# Shaping a nanobody against an RNA pyrophosphohydrolase, one swap at a time

The target is an RNA pyrophosphohydrolase from an unclassified member of Candidatus Pelagibacterales, an enzyme of the family that trims pyrophosphate from the 5' end of RNA. The binder is a nanobody, and both chains are numbered sequentially from their first residue. Every structure and ranking here is computed; no assay has tested whether any of these designs binds.

Target sequence: MLKEKYRRGVGMMIINKNQEIFIGQRFEKDKSAWQMPQGGIDKGEKTVDAVKREMHEETGIKKNFEILYETKTWHYYKLPVNLQKKLWGGKFVGQKQKWFLIHFKGKDGEINIKTKKPEFKKWKWTSSKKMMELIVPFKKKLYSDVVSEMAEELNNNN

Starting nanobody: QVQLVESGGGLVQAGGSLRLSCAASGIKFPPLLMAWYRQDPGKQRALVARITIGGSTNYDDSVKGRFTISRDNAKNTVHLQMNSLKPEDTAVYYCNAVVGLFSAAYWGQGTQVTVSS

The predicted pose of the binder on its target:
Amino acid sequence: MLKEKYRRGVGMMIINKNQEIFIGQRFEKDKSAWQMPQGGIDKGEKTVDAVKREMHEETGIKKNFEILYETKTWHYYKLPVNLQKKLWGGKFVGQKQKWFLIHFKGKDGEINIKTKKPEFKKWKWTSSKKMMELIVPFKKKLYSDVVSEMAEELNNNN
Amino acid sequence: QVQLVESGGGLVQAGGSLRLSCAASGIKFPPLLMAWYRQDPGKQRALVARITIGGSTNYDDSVKGRFTISRDNAKNTVHLQMNSLKPEDTAVYYCNAVVGLFSAAYWGQGTQVTVSS
Repeated sequence: MLKEKYRRGVGMMIINKNQEIFIGQRFEKDKSAWQMPQGGIDKGEKTVDAVKREMHEETGIKKNFEILYETKTWHYYKLPVNLQKKLWGGKFVGQKQKWFLIHFKGKDGEINIKTKKPEFKKWKWTSSKKMMELIVPFKKKLYSDVVSEMAEELNNNN
Repeated sequence: QVQLVESGGGLVQAGGSLRLSCAASGIKFPPLLMAWYRQDPGKQRALVARITIGGSTNYDDSVKGRFTISRDNAKNTVHLQMNSLKPEDTAVYYCNAVVGLFSAAYWGQGTQVTVSS
């Protein structure tokens, strides 16, 4: 029996001083696809370096932030079967991701989604409840688990 | 006002079972996170098990395979099925809930579990 493979990645919950979460709308032809920023981990790259690189690449943020937390374990999601065949050469059934809680301390004008290879056509600050209403169904369990872990960390006050 | 009420504690012999329950009232939506903690006299509260709104669970190593956490989001309840109880499981067990991402945690009053040899 072959072991199911998951692509290694990072995700980020970027929050502002008003306790809002950054989401971006992907370039999808068929419908709105809102999500928090995420990306793959390059060979030999540490998770913290991957998340900083992906944050800069997708949102333009490279300063005026503080990383508050990296999740203790990997968070998994499977892709729908049709997407599994199309993405990453068909090698992966889904992704496994470390998630980071990041406090952005800058001004909105520092955000720039018009990067070299744009991921998002729009962005906004939103509540966790509204975010959960906007995301694609197959990511809802992942996002629920991520939001819950971040809430736990914020309440532990470390 | 949010309230958490635990039930199901008591005295049980080693090897026995108990089922703890916790009901959350004063909330409109299921909490993001519900959990059970326990506290021995003179010690800090320690996580026993937690369950997310989506059903994902995590357990302290000392209880894996013996304890099962579950929740009913429609009733805003969380349960802890405790099997194969040992004297070292003796503690006050507290229900914990985090309603929203930035909300404070809520705690129940605690329920005593005593496991005799």

## How the starting design sits

In the model, the nanobody lies mainly against target helices, with CDR3 also reaching strand residues. Its L101 packs among target residues M13, I21, S128, M150, A151 and L154, while F102 packs on I15, Q19 and L154. The backbones of S103 and A105 hydrogen-bond to target N155.

CDR2 brings polar contacts. Binder R50 forms a salt bridge with target E152, T52 hydrogen-bonds to D145, and S56 hydrogen-bonds to K141 and D145. From CDR1, L32 packs on V147 and its backbone bonds to S148, L33 packs on E152, and F29 packs on K129.

Each mutant below starts from the current lead, the best-ranked design up to that point. Before reading each outcome, try predicting it from the chemistry.

## The K129 edge and the tip of CDR3

The first mutant swaps F to H at position 29 and A to P at position 104. F29 packs on target K129; A104 only grazes N155.

The mutant ranks higher, so H29 and P104 carry forward. Yet H29 makes less contact with K129 than F29 did, and P104 still just grazes N155. The contacts do not explain the gain.

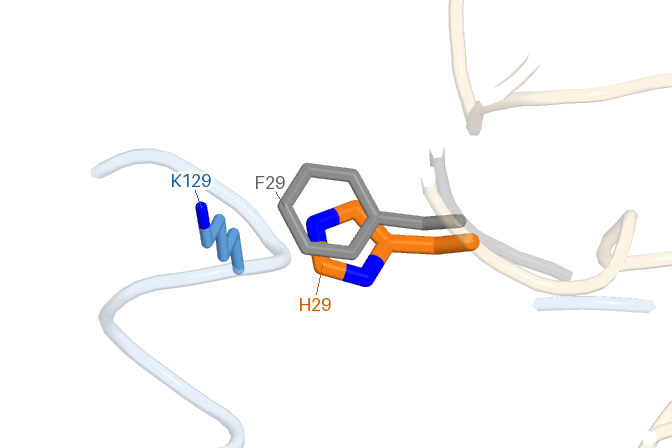
F29H beside target K129, with the old side chain gray, the new one orange and the target blue. Here and below, any dashes link polar atoms that lie close in one sampled model; the text counts only contacts that most of the models share.

## The E152 salt bridge and the F102 contacts

Now R becomes E at position 50 and F becomes W at position 102. R50 holds the salt bridge to target E152, and F102 packs on I15, Q19 and L154.

The calculation strongly disfavors this pair, and the current lead stays. The model no longer places the binder with confidence, so there are no new contacts to read. A likely contributor is charge: E50 would put a second negative side chain where R50 met E152.

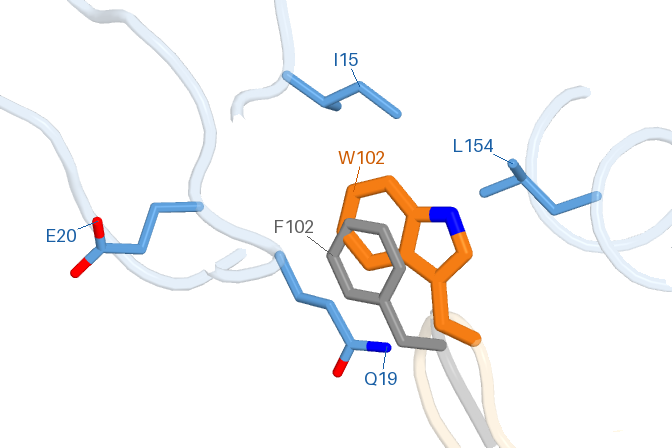
F102W, with the mutant laid onto the earlier design's pose and target residues I15, Q19, E20 and L154 drawn.

The next mutant pairs F to Y at position 102 with A to V at position 105. F102 has the contacts just described; A105 packs on target N155 and hydrogen-bonds to it through its backbone.

It ranks far lower and is set aside, again without a dependable placement. Tyrosine adds a polar hydroxyl and valine adds bulk, either of which might be unwelcome, but this pair cannot separate them.

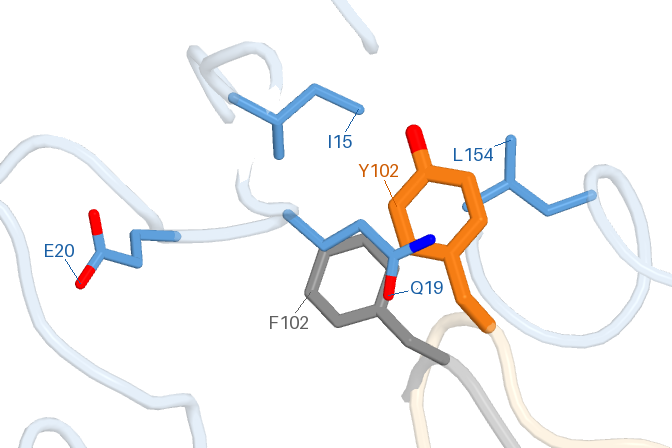
F102Y, with target residues I15, Q19, E20 and L154 drawn.

F to Y at position 102 returns, this time with I to S at position 53. I53 lightly touches target S144 and S148.

This mutant underperforms the current lead in silico, which therefore remains. Here the placement is clear: Y102 keeps Q19 and L154 but loses I15, and S53 keeps only a light touch on S144. The backbone of G54 gains a hydrogen bond to S144, evidently without making up the difference. Tyrosine's added polarity may suit nonpolar I15 less well.

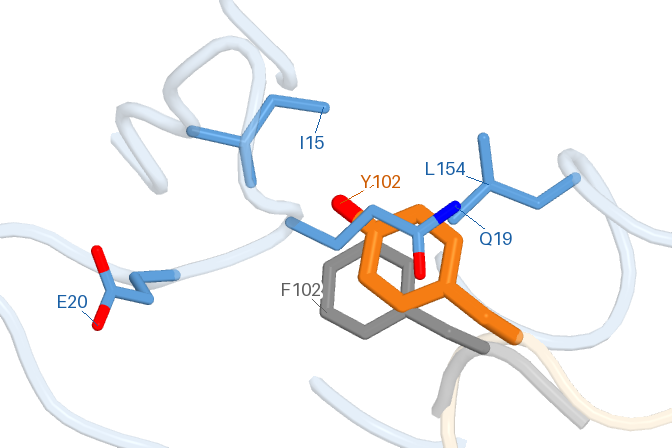
F102Y, with target residues I15, Q19, E20 and L154 drawn.

Position 50 comes up again, with R to V, alongside T to S at position 52. R50 bridges to target E152; T52 hydrogen-bonds to D145 and packs on S148.

The modelled interface deteriorates badly, and neither swap is kept. With no reliable pose, the new contacts are unknown. Valine has no charge with which to answer E152, a probable part of the loss, though the effect of T52S remains hidden.

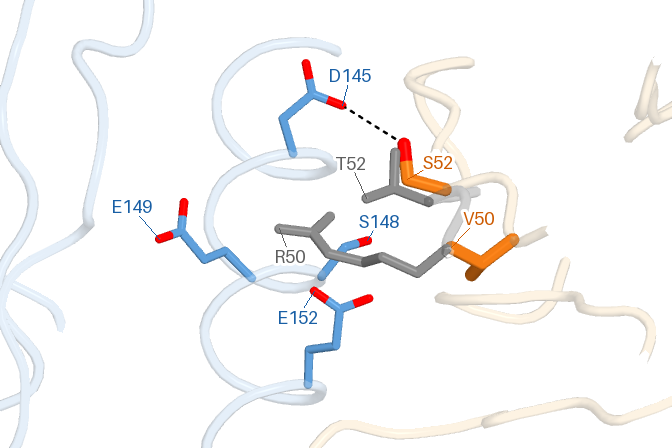
R50V and T52S, with target residues D145, S148, E149 and E152 drawn.

## L101, L33 and the V147 contact

Two leucines change together: L to V at position 33 and L to F at position 101. L33 packs on target E152, while L101 reaches M13, I21, S128, M150, A151 and L154.

This pair is heavily disfavored by the calculation, leaving the current lead in place. The pose is again uncertain. Phenylalanine is still nonpolar but larger and differently shaped, so poor fit among L101's many neighbors is a reasonable suspicion, not a demonstrated cause.

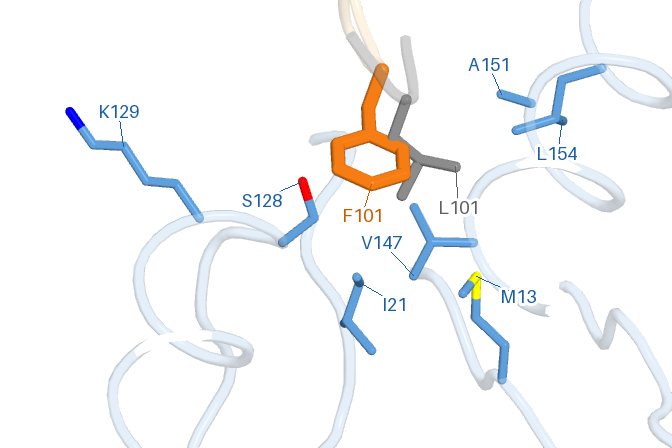
L101F, with the mutant laid onto the earlier design's pose and target residues M13, I21, S128, K129, V147, A151 and L154 drawn.

Next come L to T at position 32 and I to Y at position 53. L32 packs on target V147 and bonds to S148 through its backbone; I53 lightly touches S144 and S148.

The mutant ranks lower, so both swaps are dropped. Curiously, T32 keeps both contacts and adds packing on S148, while Y53 touches the same residues as before. T52 also packs on D145, and the backbone of G54 bonds to S144. The contact list does not account for the drop, although threonine's polar group may be less at home beside V147.

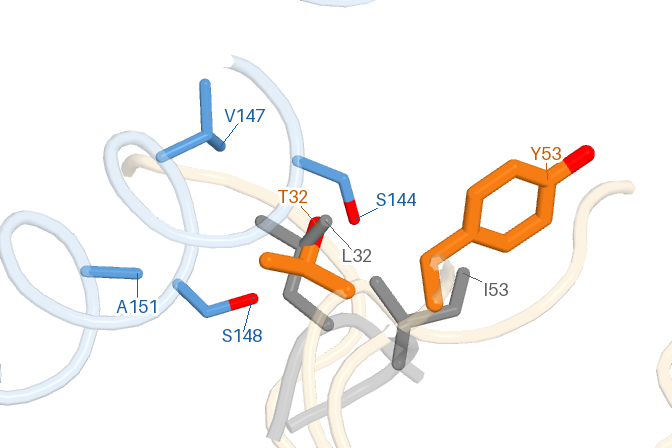
L32T and I53Y, with target residues S144, V147, S148 and A151 drawn.

Histidine then enters twice, as L to H at position 32 and R to H at position 50. The residues replaced are the one packing on target V147 and the one bridging to E152.

The result ranks far lower, and the current lead is unchanged. No trustworthy pose remains. Histidine is more polar than leucine and usually carries less positive charge than arginine, so both swaps could plausibly weaken the predicted interface.

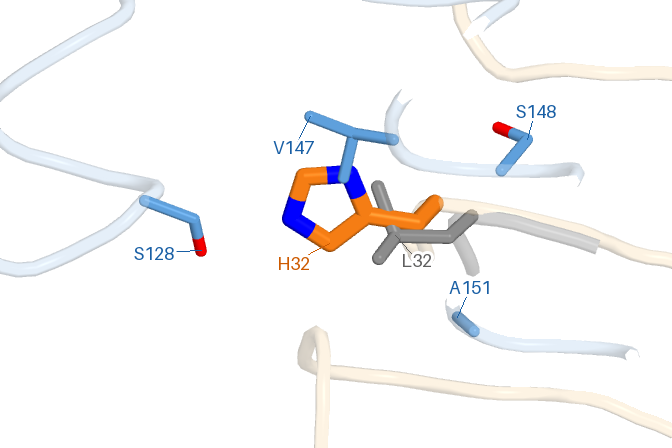
L32H, with target residues S128, V147, S148 and A151 drawn.

I to Y at position 53 reappears, now with L to T at position 101. I53 has only its light touches on target S144 and S148; L101 has its broad set of packing contacts.

The calculation disfavors this mutant by a wide margin, and it is not carried forward. The model gives no confident arrangement. Threonine is smaller and more polar than leucine, which probably suits L101's largely nonpolar surroundings poorly, but the pair does not isolate that effect.

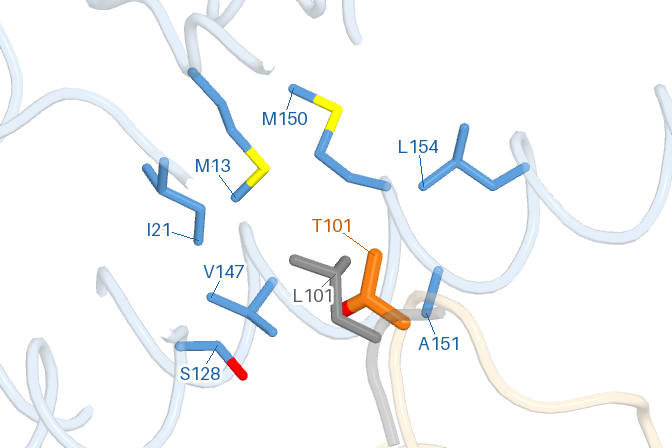
L101T, with the mutant laid onto the earlier design's pose and target residues M13, I21, S128, V147, M150, A151 and L154 drawn.

Another pair joins I to V at position 53 with F to Y at position 102. The old residues are the light toucher of target S144 and S148, and the aromatic that packs on I15, Q19 and L154.

It ranks far below the current lead, which stays. V53 retains both light touches, Y102 again loses I15, and the backbone of G54 again bonds to S144. Tyrosine's polarity may contribute, but these modest contact changes do not explain so large a fall.

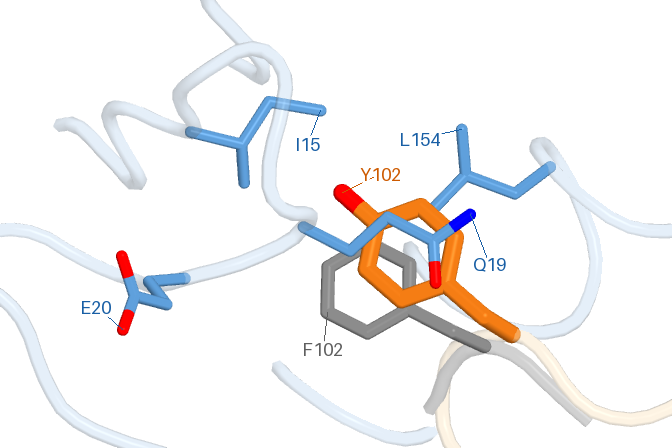
F102Y, with target residues I15, Q19, E20 and L154 drawn.

## The CDR2 edge, from K140 to D145

This mutant changes G to F at position 54 and V to I at position 98. G54 barely meets target K141 and D145, and V98 has only slight contact with A151 and N155.

It outperforms the current lead in silico, so F54 and I98 carry forward. F54 now packs on K140, K141 and S144; I98 packs on A151, E152 and N155; and L32 gains packing on S148. Larger nonpolar side chains probably help by covering more of the target, though the gain belongs to the pair.

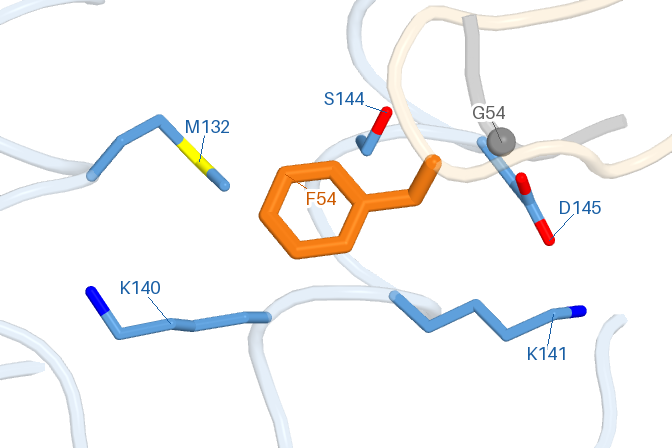
G54F, with target residues M132, K140, K141, S144 and D145 drawn.

Next, I becomes L at position 53 and S becomes T at position 56. I53 lightly touches target S144, while S56 hydrogen-bonds to K141 and D145.

The pair is favored by the calculation, and L53 and T56 join the current lead. L53 keeps the same light touch. T56 keeps both hydrogen bonds and adds packing on D145, plausibly through threonine's extra methyl group.

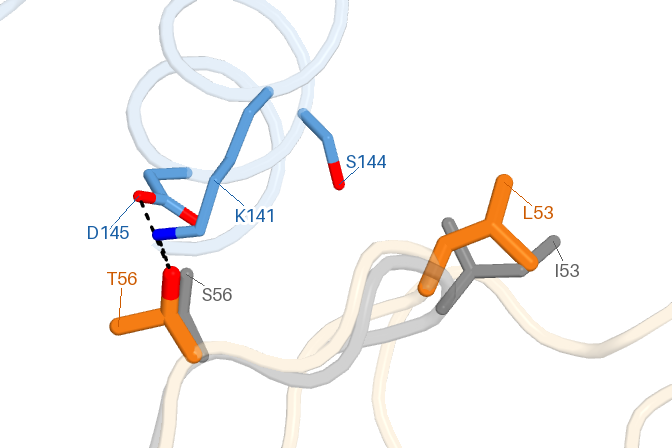
S56T and I53L, with target residues K141, S144 and D145 drawn.

Position 56 changes again, T to W, together with A to Q at position 105. T56 has the contacts just gained; A105 bonds to target N155 through its backbone.

The modelled interface deteriorates sharply, and T56 and A105 remain in the lead. The binder's placement is no longer dependable. Tryptophan is much bulkier and lacks threonine's hydroxyl, a likely handicap near K141 and D145, but A105Q may share the blame.

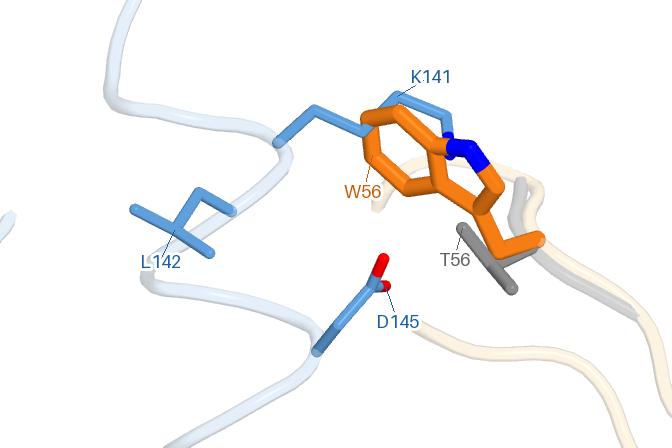
T56W, with the mutant laid onto the earlier design's pose and target residues K141, L142 and D145 drawn.

## E152, Q19 and K129 revisited

Here R becomes N at position 50 and F becomes L at position 102. R50 packs on and bridges to target E152; F102 packs on I15, Q19 and L154.

This mutant ranks far lower, so the current lead holds. The whole pose shifts. N50 only brushes E152, while L102 packs on I15, Q19 and target H103, with a backbone hydrogen bond to Q19. L33 gains packing on A151, Y37 a hydrogen bond to N155, and F54 packing on M132. Meanwhile, H29 loses K129, and L32 loses its S148 contacts. Asparagine's lack of charge, which removes the salt bridge, is a likely part of the cost.

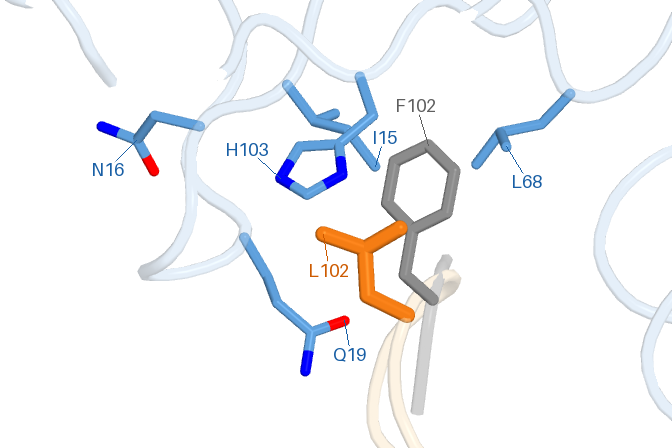
F102L, with the old binder laid onto the new pose and target residues I15, N16, Q19, L68 and H103 drawn.

The following pair is H to D at position 29 and L to V at position 32. H29 packs on target K129; L32 packs on V147 and S148 and bonds to S148 through its backbone.

The mutant ranks higher and becomes the current lead. D29 keeps its packing on K129 and adds a salt bridge, a natural match of opposite charges. V32 gives up packing on S148 but keeps V147 and the backbone bond. The new charge pair is the likelier source of the gain, though the two swaps are not tested apart.

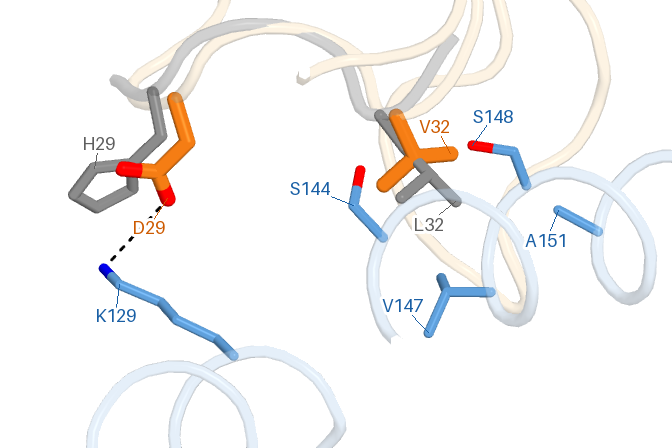
L32V and H29D, with target residues K129, S144, V147, S148 and A151 drawn.

This last mutant is the best design overall, and it ranks far above the starting nanobody.

Final nanobody: QVQLVESGGGLVQAGGSLRLSCAASGIKDPPVLMAWYRQDPGKQRALVARITLFGTTNYDDSVKGRFTISRDNAKNTVHLQMNSLKPEDTAVYYCNAIVGLFSPAYWGQGTQVTVSS

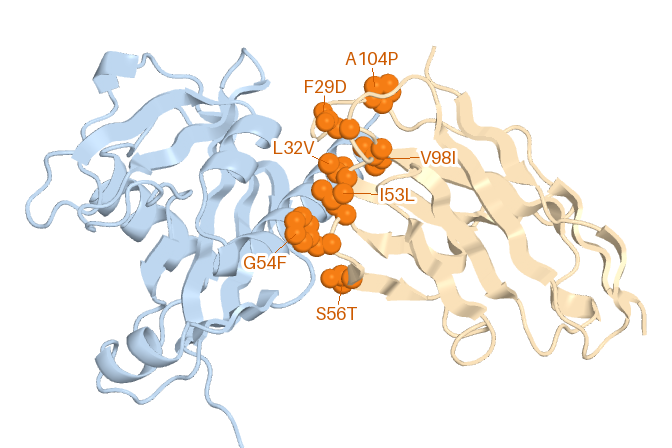
The whole final complex, with the target pale blue, the binder pale orange and the side chains that differ from the start shown as orange spheres.

## What this target wants from a binder

The predictions favor a nonpolar CDR3 core. L101 has the broadest contacts, and neither phenylalanine nor threonine is tolerated there in the pairs tried. At 102, phenylalanine outlasts tryptophan, tyrosine and leucine. Tyrosine falls short with three different partners, which strengthens the case without isolating it. Isoleucine at 98 belongs to a favored pair.

Around that core, charge should complement the target. Positive R50 faces E152, and every replacement tried, whether negative, neutral or histidine, belongs to a disfavored pair. Negative D29 suits K129 in the model.

On the CDR2 edge, the predictions favor a large aromatic at 54, over K140, K141 and S144, and a small hydroxyl-bearing residue at 56, near K141 and D145. Tryptophan at 56 is best avoided. T52 also contacts D145 and S148, but its one replacement was paired with the loss of R50, so its own importance is unsettled.

At 32, a nonpolar side chain against V147 looks safest: valine appears in a favored pair, threonine and histidine in disfavored ones. At 105, alanine is the cautious choice, since valine and glutamine both arrive in failing pairs. Position 53 touches the target only lightly and teaches little by itself, and the benefit of P104 remains unexplained.